Designing a minibinder for an actinomycete VOC domain protein

The target is a VOC domain-containing protein from Actinomycetes, and the sequence used may be just one domain of it.

Target sequence: MTQPFEAGVVVRDLEVMERFYGEVLGCVPVHRSRIPQAIAGPAGLGGQLLVVWLEVPSGGRIKLIHPRVSAASVPSAVPLAERCGLAYLTFYVDDIAPLVAVLPAAGGRPLSSPVVVSVRGRRISFWADPEGNGVELVDRRGGGLEAG

Starting binder, 76 residues: GKFIDEDGNEKTYAELVDIAYRNPGEPVYVRYEWDEDDDNEFGSDNVDYFVIWVDDDGNLFVATWDDDLNEYVVIL

Predicted complex (target, then binder):
Amino acid sequence: MTQPFEAGVVVRDLEVMERFYGEVLGCVPVHRSRIPQAIAGPAGLGGQLLVVWLEVPSGGRIKLIHPRVSAASVPSAVPLAERCGLAYLTFYVDDIAPLVAVLPAAGGRPLSSPVVVSVRGRRISFWADPEGNGVELVDRRGGGLEAG
Amino acid sequence: GKFIDEDGNEKTYAELVDIAYRNPGEPVYVRYEWDEDDDNEFGSDNVDYFVIWVDDDGNLFVATWDDDLNEYVVIL
Repeated sequence: MTQPFEAGVVVRDLEVMERFYGEVLGCVPVHRSRIPQAIAGPAGLGGQLLVVWLEVPSGGRIKLIHPRVSAASVPSAVPLAERCGLAYLTFYVDDIAPLVAVLPAAGGRPLSSPVVVSVRGRRISFWADPEGNGVELVDRRGGGLEAG
Repeated sequence: GKFIDEDGNEKTYAELVDIAYRNPGEPVYVRYEWDEDDDNEFGSDNVDYFVIWVDDDGNLFVATWDDDLNEYVVIL
């Protein structure tokens, strides 16, 4: 068994961001902990943290990292490839259409027009999460022709 | 906040790490008592439990107790 990939995302509003990734995108909270500055500082993480580990249904984990002293907001570039660095995370989902319908109410913002595009028969959709981080949704089942 | 070891003595994190490095394979169990003014976003307790250890290769690990999982979870 290989070690799963994990991404750490520093957030300002843990409740909103946990809802977005958990309740809306289907990631499952598996652990929460408070990390004192005395531990976080020597590790290079800064000050006191509140961290939620979420298991991603298609594999891997996301750690939502909430520092007690709010971090600066630096949203993803628009377009996403205009700035060097980490640009987006990709989530494979069973059906992208119902997510597209509910993501705006959860604070998601579409980054593409049209909101869902097909690439080599696979449907994809790019979003900003509630704090401006890039998110790619990919229809896990492949894009094929729609029935009917 | 402060760490309290199993004997009830206050230790700094640096002292606990030093103990772990000097005793590879021997976990250092501590509780952390949060200051009263710290926000408790997860629950009502002002205490968390940690274990710190160094493996035979000299790698440092820190884990915290998770009541829901009934186990220590590595956090660093």

The target's site includes a strand running from Val30 to Ile35, where polar His31, Ser33 and Arg34 lie. Next comes a nonpolar stretch of Pro36 and the helical Ala38, Ile39, Pro42 and Ala43. Gln48, Leu49, Leu50, Trp53, His66, Pro67 and Arg68 lie nearby. The starting binder covers the nonpolar stretch with Phe3, Tyr13 and Phe50, among others, and meets the strand through residues such as Asp48 and Asp66.

All structures and outcomes here are a model's predictions, plausible but never checked by measurement. Each step mutates the best design so far and is compared with it.

Step 1. With D48E+F50G+D66E, the modelled interaction gets weaker. Binder Phe50 lay against target Pro36 and Ile39, and glycine has no side chain to replace it. Binder Glu48 trades the aspartate's salt bridge with target Arg34 for a hydrogen bond to Ser33, while Glu66 preserves the bond to target His31. Either the lost ring or the lost charge pair could be responsible, and the starting design stays.

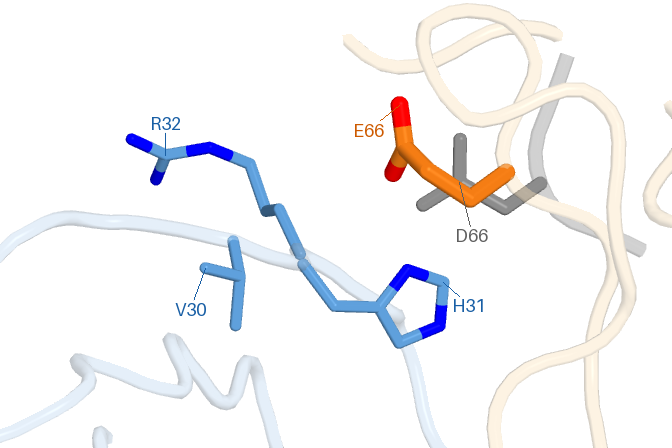
D66E beside target Val30, His31 and Arg32, with the old side chain gray, the new one orange and target residues blue. Only one of the repeated predictions is pictured each time, with dashes for its possible hydrogen bonds; some don't hold up in repeat predictions, and the text doesn't count them.

Step 2. N40R+E41K+F50A is expected to hurt. Binder Asn40 hydrogen-bonded to target Arg34, whereas Arg40 only grazes target Arg68. Binder Lys41 loses the glutamate's contact with target Leu50, and Ala50 falls short of target Pro36 and Ile39. Positive charges may also be unwelcome near the target's arginines. The mutations are dropped.

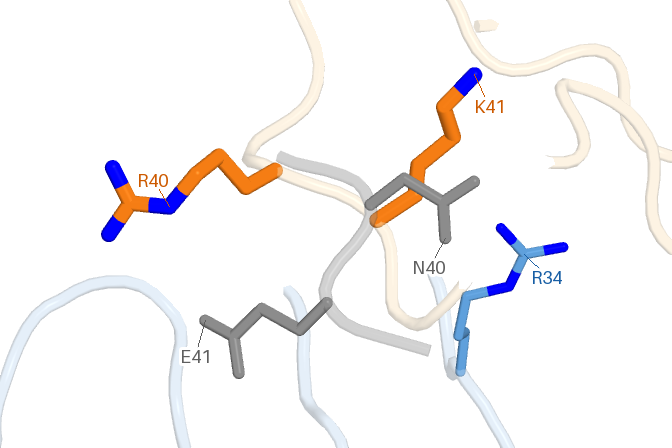
N40R and E41K near target Arg34, with the old binder superimposed on the new pose.

Step 3. E41F+D45S+T64S strengthens the modelled interaction. In the binder's loop, Phe41 keeps the contact with target Leu50 and adds His66, neighbors that plausibly suit a ring better than a carboxylate. On a binder strand, Ser64 hydrogen-bonds to target His31 and Ser33, which threonine only brushed. Binder Ser45 retains the backbone bond to target Arg34. The credit cannot be divided, and all three mutations carry forward.

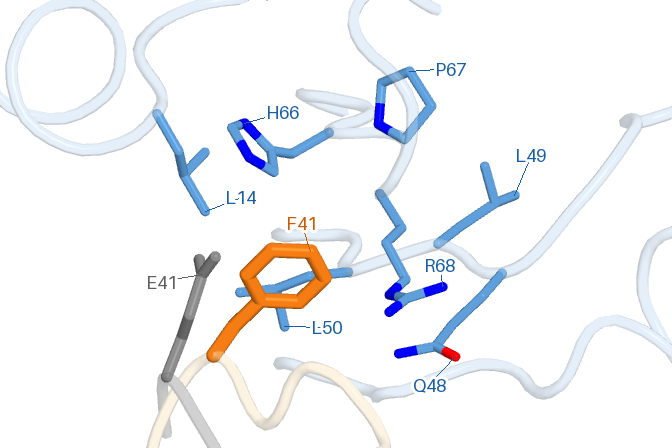
E41F among target Leu14, Gln48, Leu49, Leu50, His66, Pro67 and Arg68.

Step 4. After F3R+Y13F+F50H, the modelled interaction is much weaker. Binder Arg3 scarcely reaches the target, where phenylalanine covered Ala38 and Ile39. Binder Phe13 loses target Pro42, and His50 keeps target Pro36 but loses Ile39. Binder Ser64 also gives up its hydrogen bonds. Charged and polar groups seem a poor cover for this nonpolar surface, and the step 3 design stays.

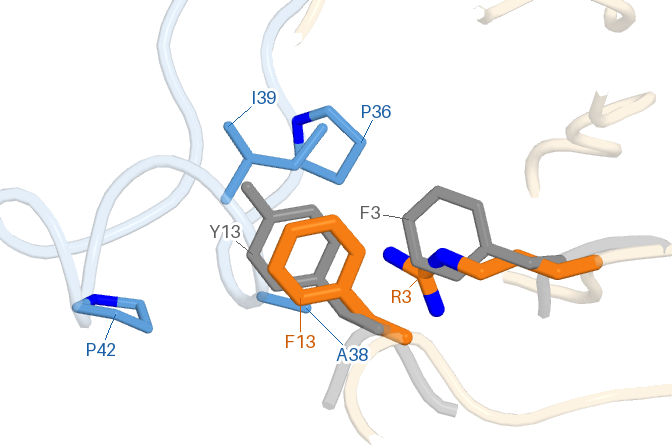
Y13F and F3R beside target Pro36, Ala38, Ile39 and Pro42.

Step 5. S45D+N46L leaves the modelled interaction about the same. Binder position 45 bonds to target Arg34 through its backbone, which serine and aspartate can do equally, and position 46 only skims Arg34 before and after. Since aspartate returns at no evident cost, the gain in step 3 more likely came from positions 41 or 64. Neither mutation is kept.

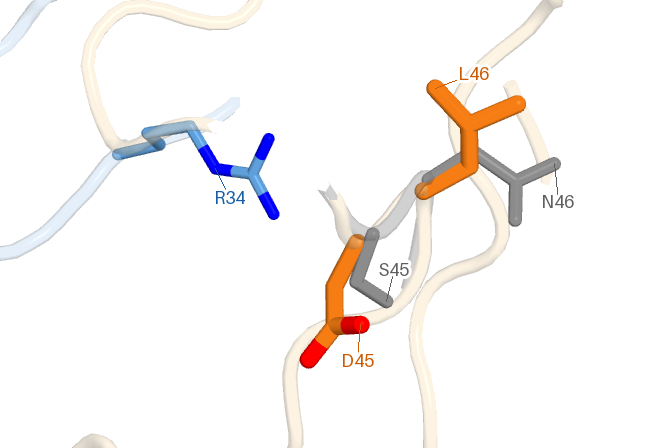
S45D and N46L near target Arg34.

Step 6. F3I+F50L+D66G is expected to hurt badly. Binder Ile3 has no lasting target contact, and Leu50 only just reaches target Ile39, suggesting that these smaller nonpolar side chains lack the reach of a ring. Binder Gly66 cannot supply the aspartate's hydrogen bond to target His31, and binder Ser64 loses its bond there too. The set is discarded.

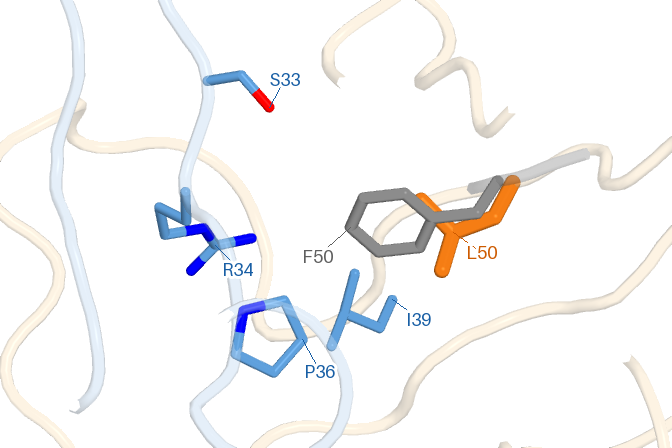
F50L with target Ser33, Arg34, Pro36 and Ile39.

Step 7. The modelled interaction weakens sharply with D37Y+F50N+D66H. Binder Tyr37 gains side-chain contact and a backbone bond with target Arg68, and His66 still bonds to target His31. However, the small, polar Asn50 gives up target Pro36 and most of the contact with Ile39, and binder Ser64 loses its bonds to target His31 and Ser33. These losses apparently outweigh the gain, so nothing carries forward.

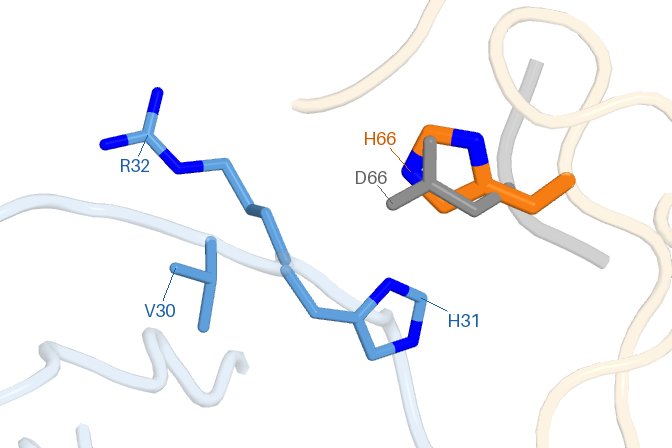
D66H beside target Val30, His31 and Arg32.

Step 8. F42K+N46H+I75T makes the modelled interaction weaker. Binder Phe42 rested on target Arg32 and Leu50, while lysine finds no stable partner, and neighboring Phe41 also comes off Leu50. Binder Ile75 fitted against target Ile35 and Trp53, which the smaller, more polar threonine only grazes. Binder position 46 remains marginal. Lost nonpolar contact is the likely cost, and the step 3 design stays.

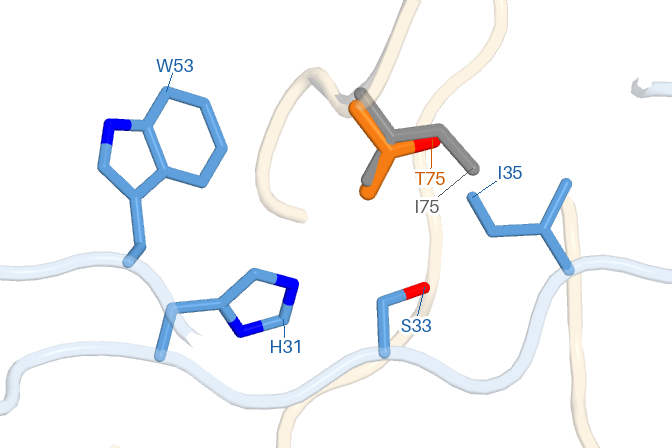
I75T with target His31, Ser33, Ile35 and Trp53.

Step 9. Y13L+D66E is expected to hurt. On the binder's helix, Tyr13 spanned target Ala38, Ile39 and Pro42, but leucine reaches only Ile39, and binder Val62 loses its own contact with Ile39. Binder Glu66 keeps target His31 and adds a hydrogen bond to the backbone of Arg32. Thinner coverage of the target's helix is the more apparent explanation, though neither mutation is tested alone. Both are dropped.

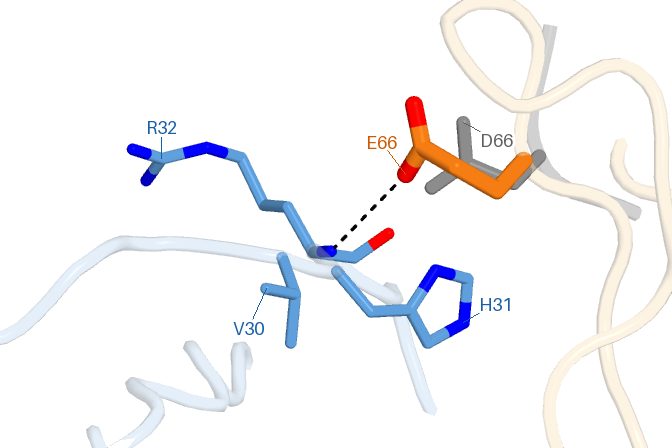
D66E next to target Val30, His31 and Arg32.

Step 10. With Y13H+F41Y+F50Y, the modelled interaction weakens. Every position keeps a ring, but binder His13 misses target Pro42, and Tyr41 exchanges target Leu50 for Arg68. Binder Tyr50 holds target Pro36 and Ile39 and adds a bond to the backbone of Arg34, so its contacts offer no explanation for the decline. The losses at 13 and 41 are likelier causes, and the set is not kept.

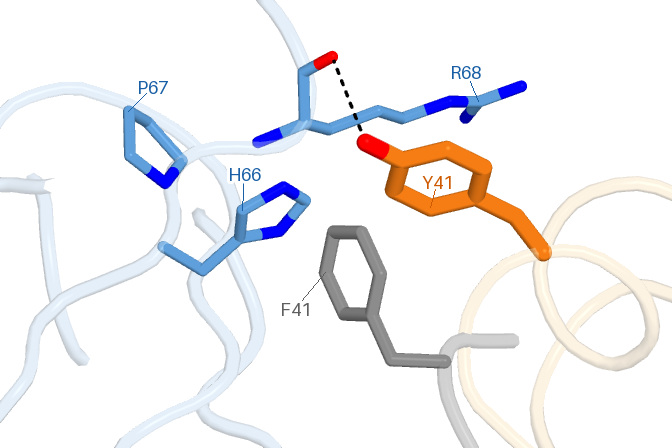
F41Y near target His66, Pro67 and Arg68, with the old binder superimposed on the new pose.

Step 11. S44G+N70K is expected to help. Direct contacts explain little, since binder Gly44 only brushes target Arg34 and position 70 has no steady contact in either form. The binder's loop does rearrange: Asp39 forms a salt bridge with target Arg34, Phe42 moves from target Arg32 to Gln48 and Leu49, and Phe41 leaves target Leu50. Glycine's backbone freedom may allow this shift. Both mutations enter the best design so far.

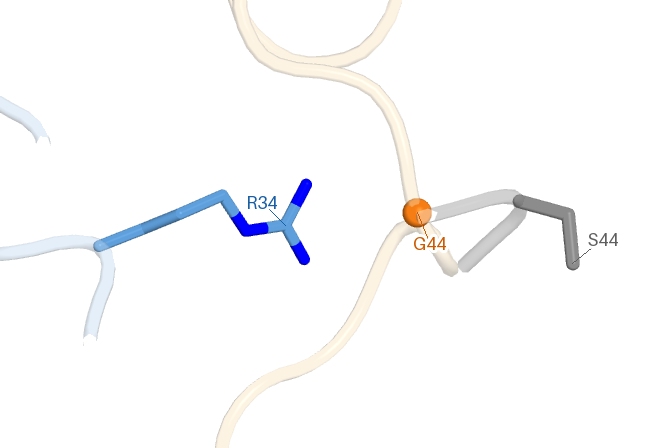
S44G near target Arg34, with the old binder superimposed on the new pose.

Step 12. F3L+S45T weakens the modelled interaction greatly. Binder Leu3 retains target Ala38 and Ile39 but loses Pro36, and Thr45 keeps the backbone bond to target Arg34. Elsewhere, binder Tyr13, Trp34 and Phe41 lose target Ala38, Ile35 and His66, respectively. The smaller side chain at 3, or a branched one in the loop, may unsettle the wider fit. The step 11 design stays.

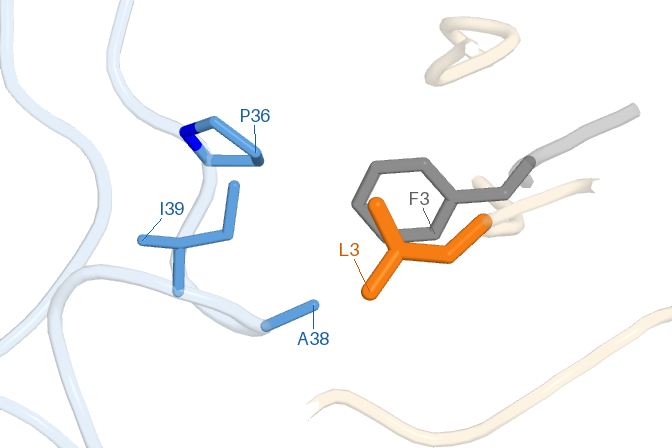
F3L beside target Pro36, Ala38 and Ile39.

Step 13. The modelled interaction gets stronger with D38E+F42D+L69K. Binder Lys69 contacts target Val30 and hydrogen-bonds to its backbone, where leucine was only close by. The other mutations give up contacts: binder Glu38 loses its bond to target Gln48 and salt bridge with Arg68, and Asp42 abandons the ring's broad contact around target Leu50. Binder Asp39 switches its salt bridge from target Arg34 to Arg68, and Asn40 gains a backbone bond to Arg34.

The new lysine bond and the rearranged, more acidic loop may together repay those losses. Evidently this design does not need a ring at 42, a caution against blaming that loss alone in step 8. All three mutations carry forward.

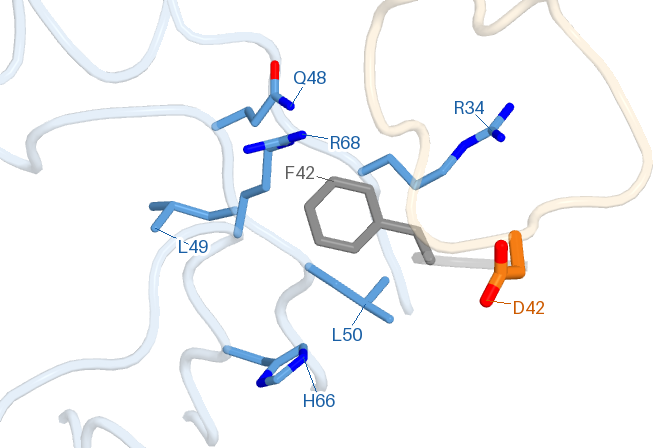
F42D with target Arg34, Gln48, Leu49, Leu50, His66 and Arg68.

Step 14. Y21F+D67E is expected to make little difference. Binder position 21, on the helix, and position 67, in a loop, have no steady target contact before or after. Conservative changes away from the interface have little to alter, and the step 13 design stays.

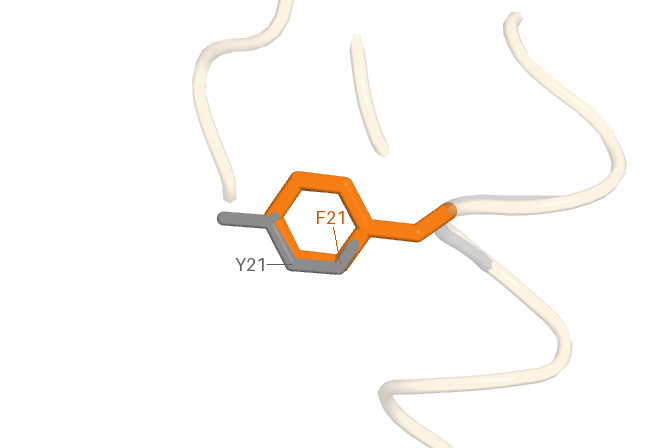
Y21F, with no target residue close enough to be drawn.

Step 15. After K11Y+E36D+D37E, the modelled interaction is essentially unchanged. Binder positions 11 and 36 stay clear of the target, and Glu37 just grazes target Arg68. Binder Trp34 regains contact with target Ile35, without evident benefit. The loop swaps preserve charge, which may explain why they are tolerated. None is kept.

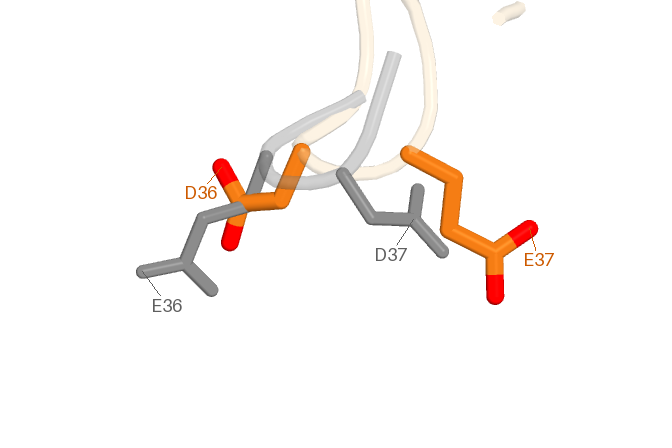
D37E and E36D, with no target residue near enough to appear.

Step 16. W34Q+S45Y+N46S is expected to hurt a great deal. Binder Trp34 lay across target Arg34, Pro36 and Gln48, a surface that glutamine hardly engages. Binder Tyr45 loses the backbone bond to target Arg34, as do binder Asn40 and Val47, while position 46 remains marginal. Removing one large ring and inserting another probably disrupts the loop's fit around that arginine. The mutations are discarded.

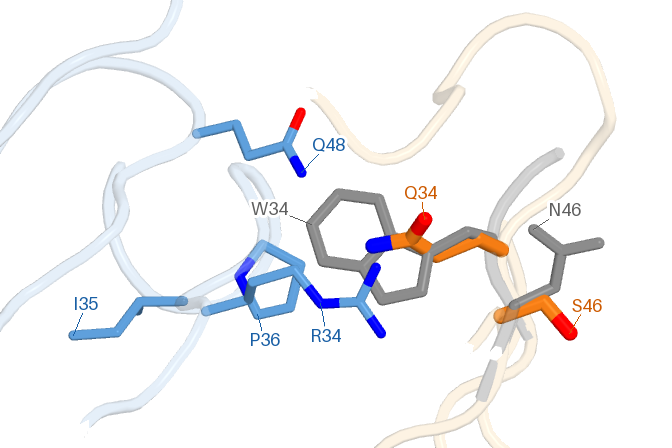
W34Q and N46S with target Arg34, Ile35, Pro36 and Gln48.

Step 17. D48Y+D66E+L76F leaves the modelled interaction far weaker. Binder Phe76 extends from target Ala43 to Ile39 and Leu45, and Glu66 keeps the bond to target His31. Binder Tyr48 touches target Ser33 and Arg34 but cannot form the aspartate's salt bridge, and binder Phe41 loses target Arg34 and His66. The missing charge pair is a plausible cause, as in step 1, although both steps also include D66E. The set is dropped.

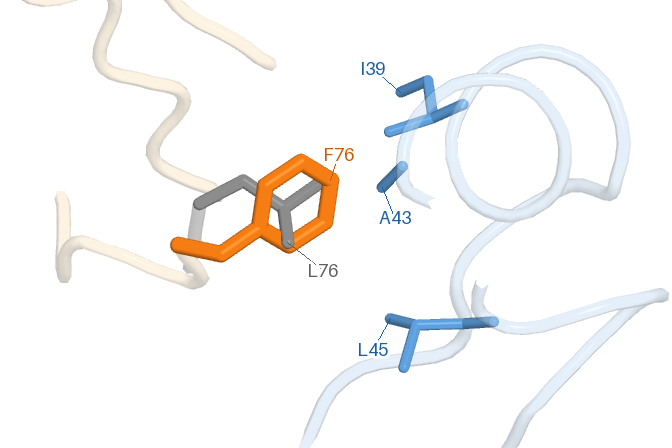
L76F beside target Ile39, Ala43 and Leu45.

The best design overall is that of step 13, which carries D38E+E41F+F42D+S44G+D45S+T64S+L69K+N70K. Its modelled interaction is far stronger than the starting binder's, and its interface is predicted with confidence.

Final sequence: GKFIDEDGNEKTYAELVDIAYRNPGEPVYVRYEWDEDEDNFDGGSNVDYFVIWVDDDGNLFVASWDDDKKEYVVIL

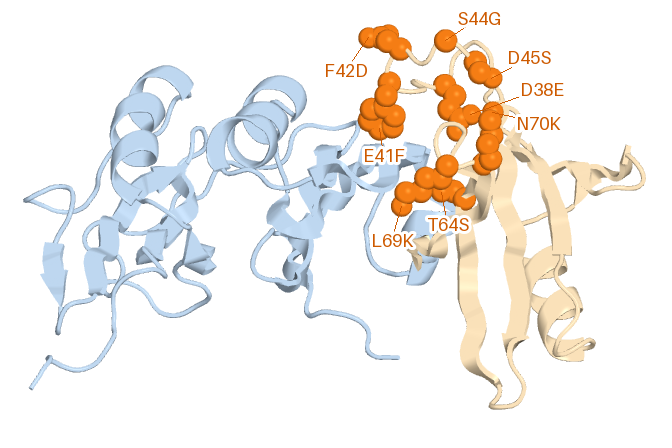
The final complex, with the target pale blue, the binder pale orange and side chains that differ from the start as orange spheres.

What does this target want from a binder? Because the mutations came in groups, the lessons are inferences. Over the target's nonpolar stretch from Pro36 to Pro42, the predictions favor large aromatic side chains: binder Phe3, Tyr13 and Phe50, with Trp34 alongside. Every step that replaces one of these is predicted to weaken binding, even when the replacement is another ring. Nonpolar binder Val62, Ile75 and Leu76 complete the cover on target Ile39, Ile35, Trp53 and Ala43, and binder Phe41 ends up against target Leu50, His66 and their neighbors.

Along the target's strand, the predictions favor polar partners: binder Asp48 for target Arg34, Ser64 for His31 and Ser33, Asp66 for His31, and Lys69 for the backbone of Val30. They also favor an acidic binder loop, with Asp39 paired to target Arg68, small residues at 44 and 45, and backbone bonds to target Arg34 from positions 40, 45 and 47. The changes to avoid are shrinking the rings over the nonpolar stretch or making them more polar, giving up the salt bridge at binder position 48, and putting positive charge at 40 to 42 or bulk at 45.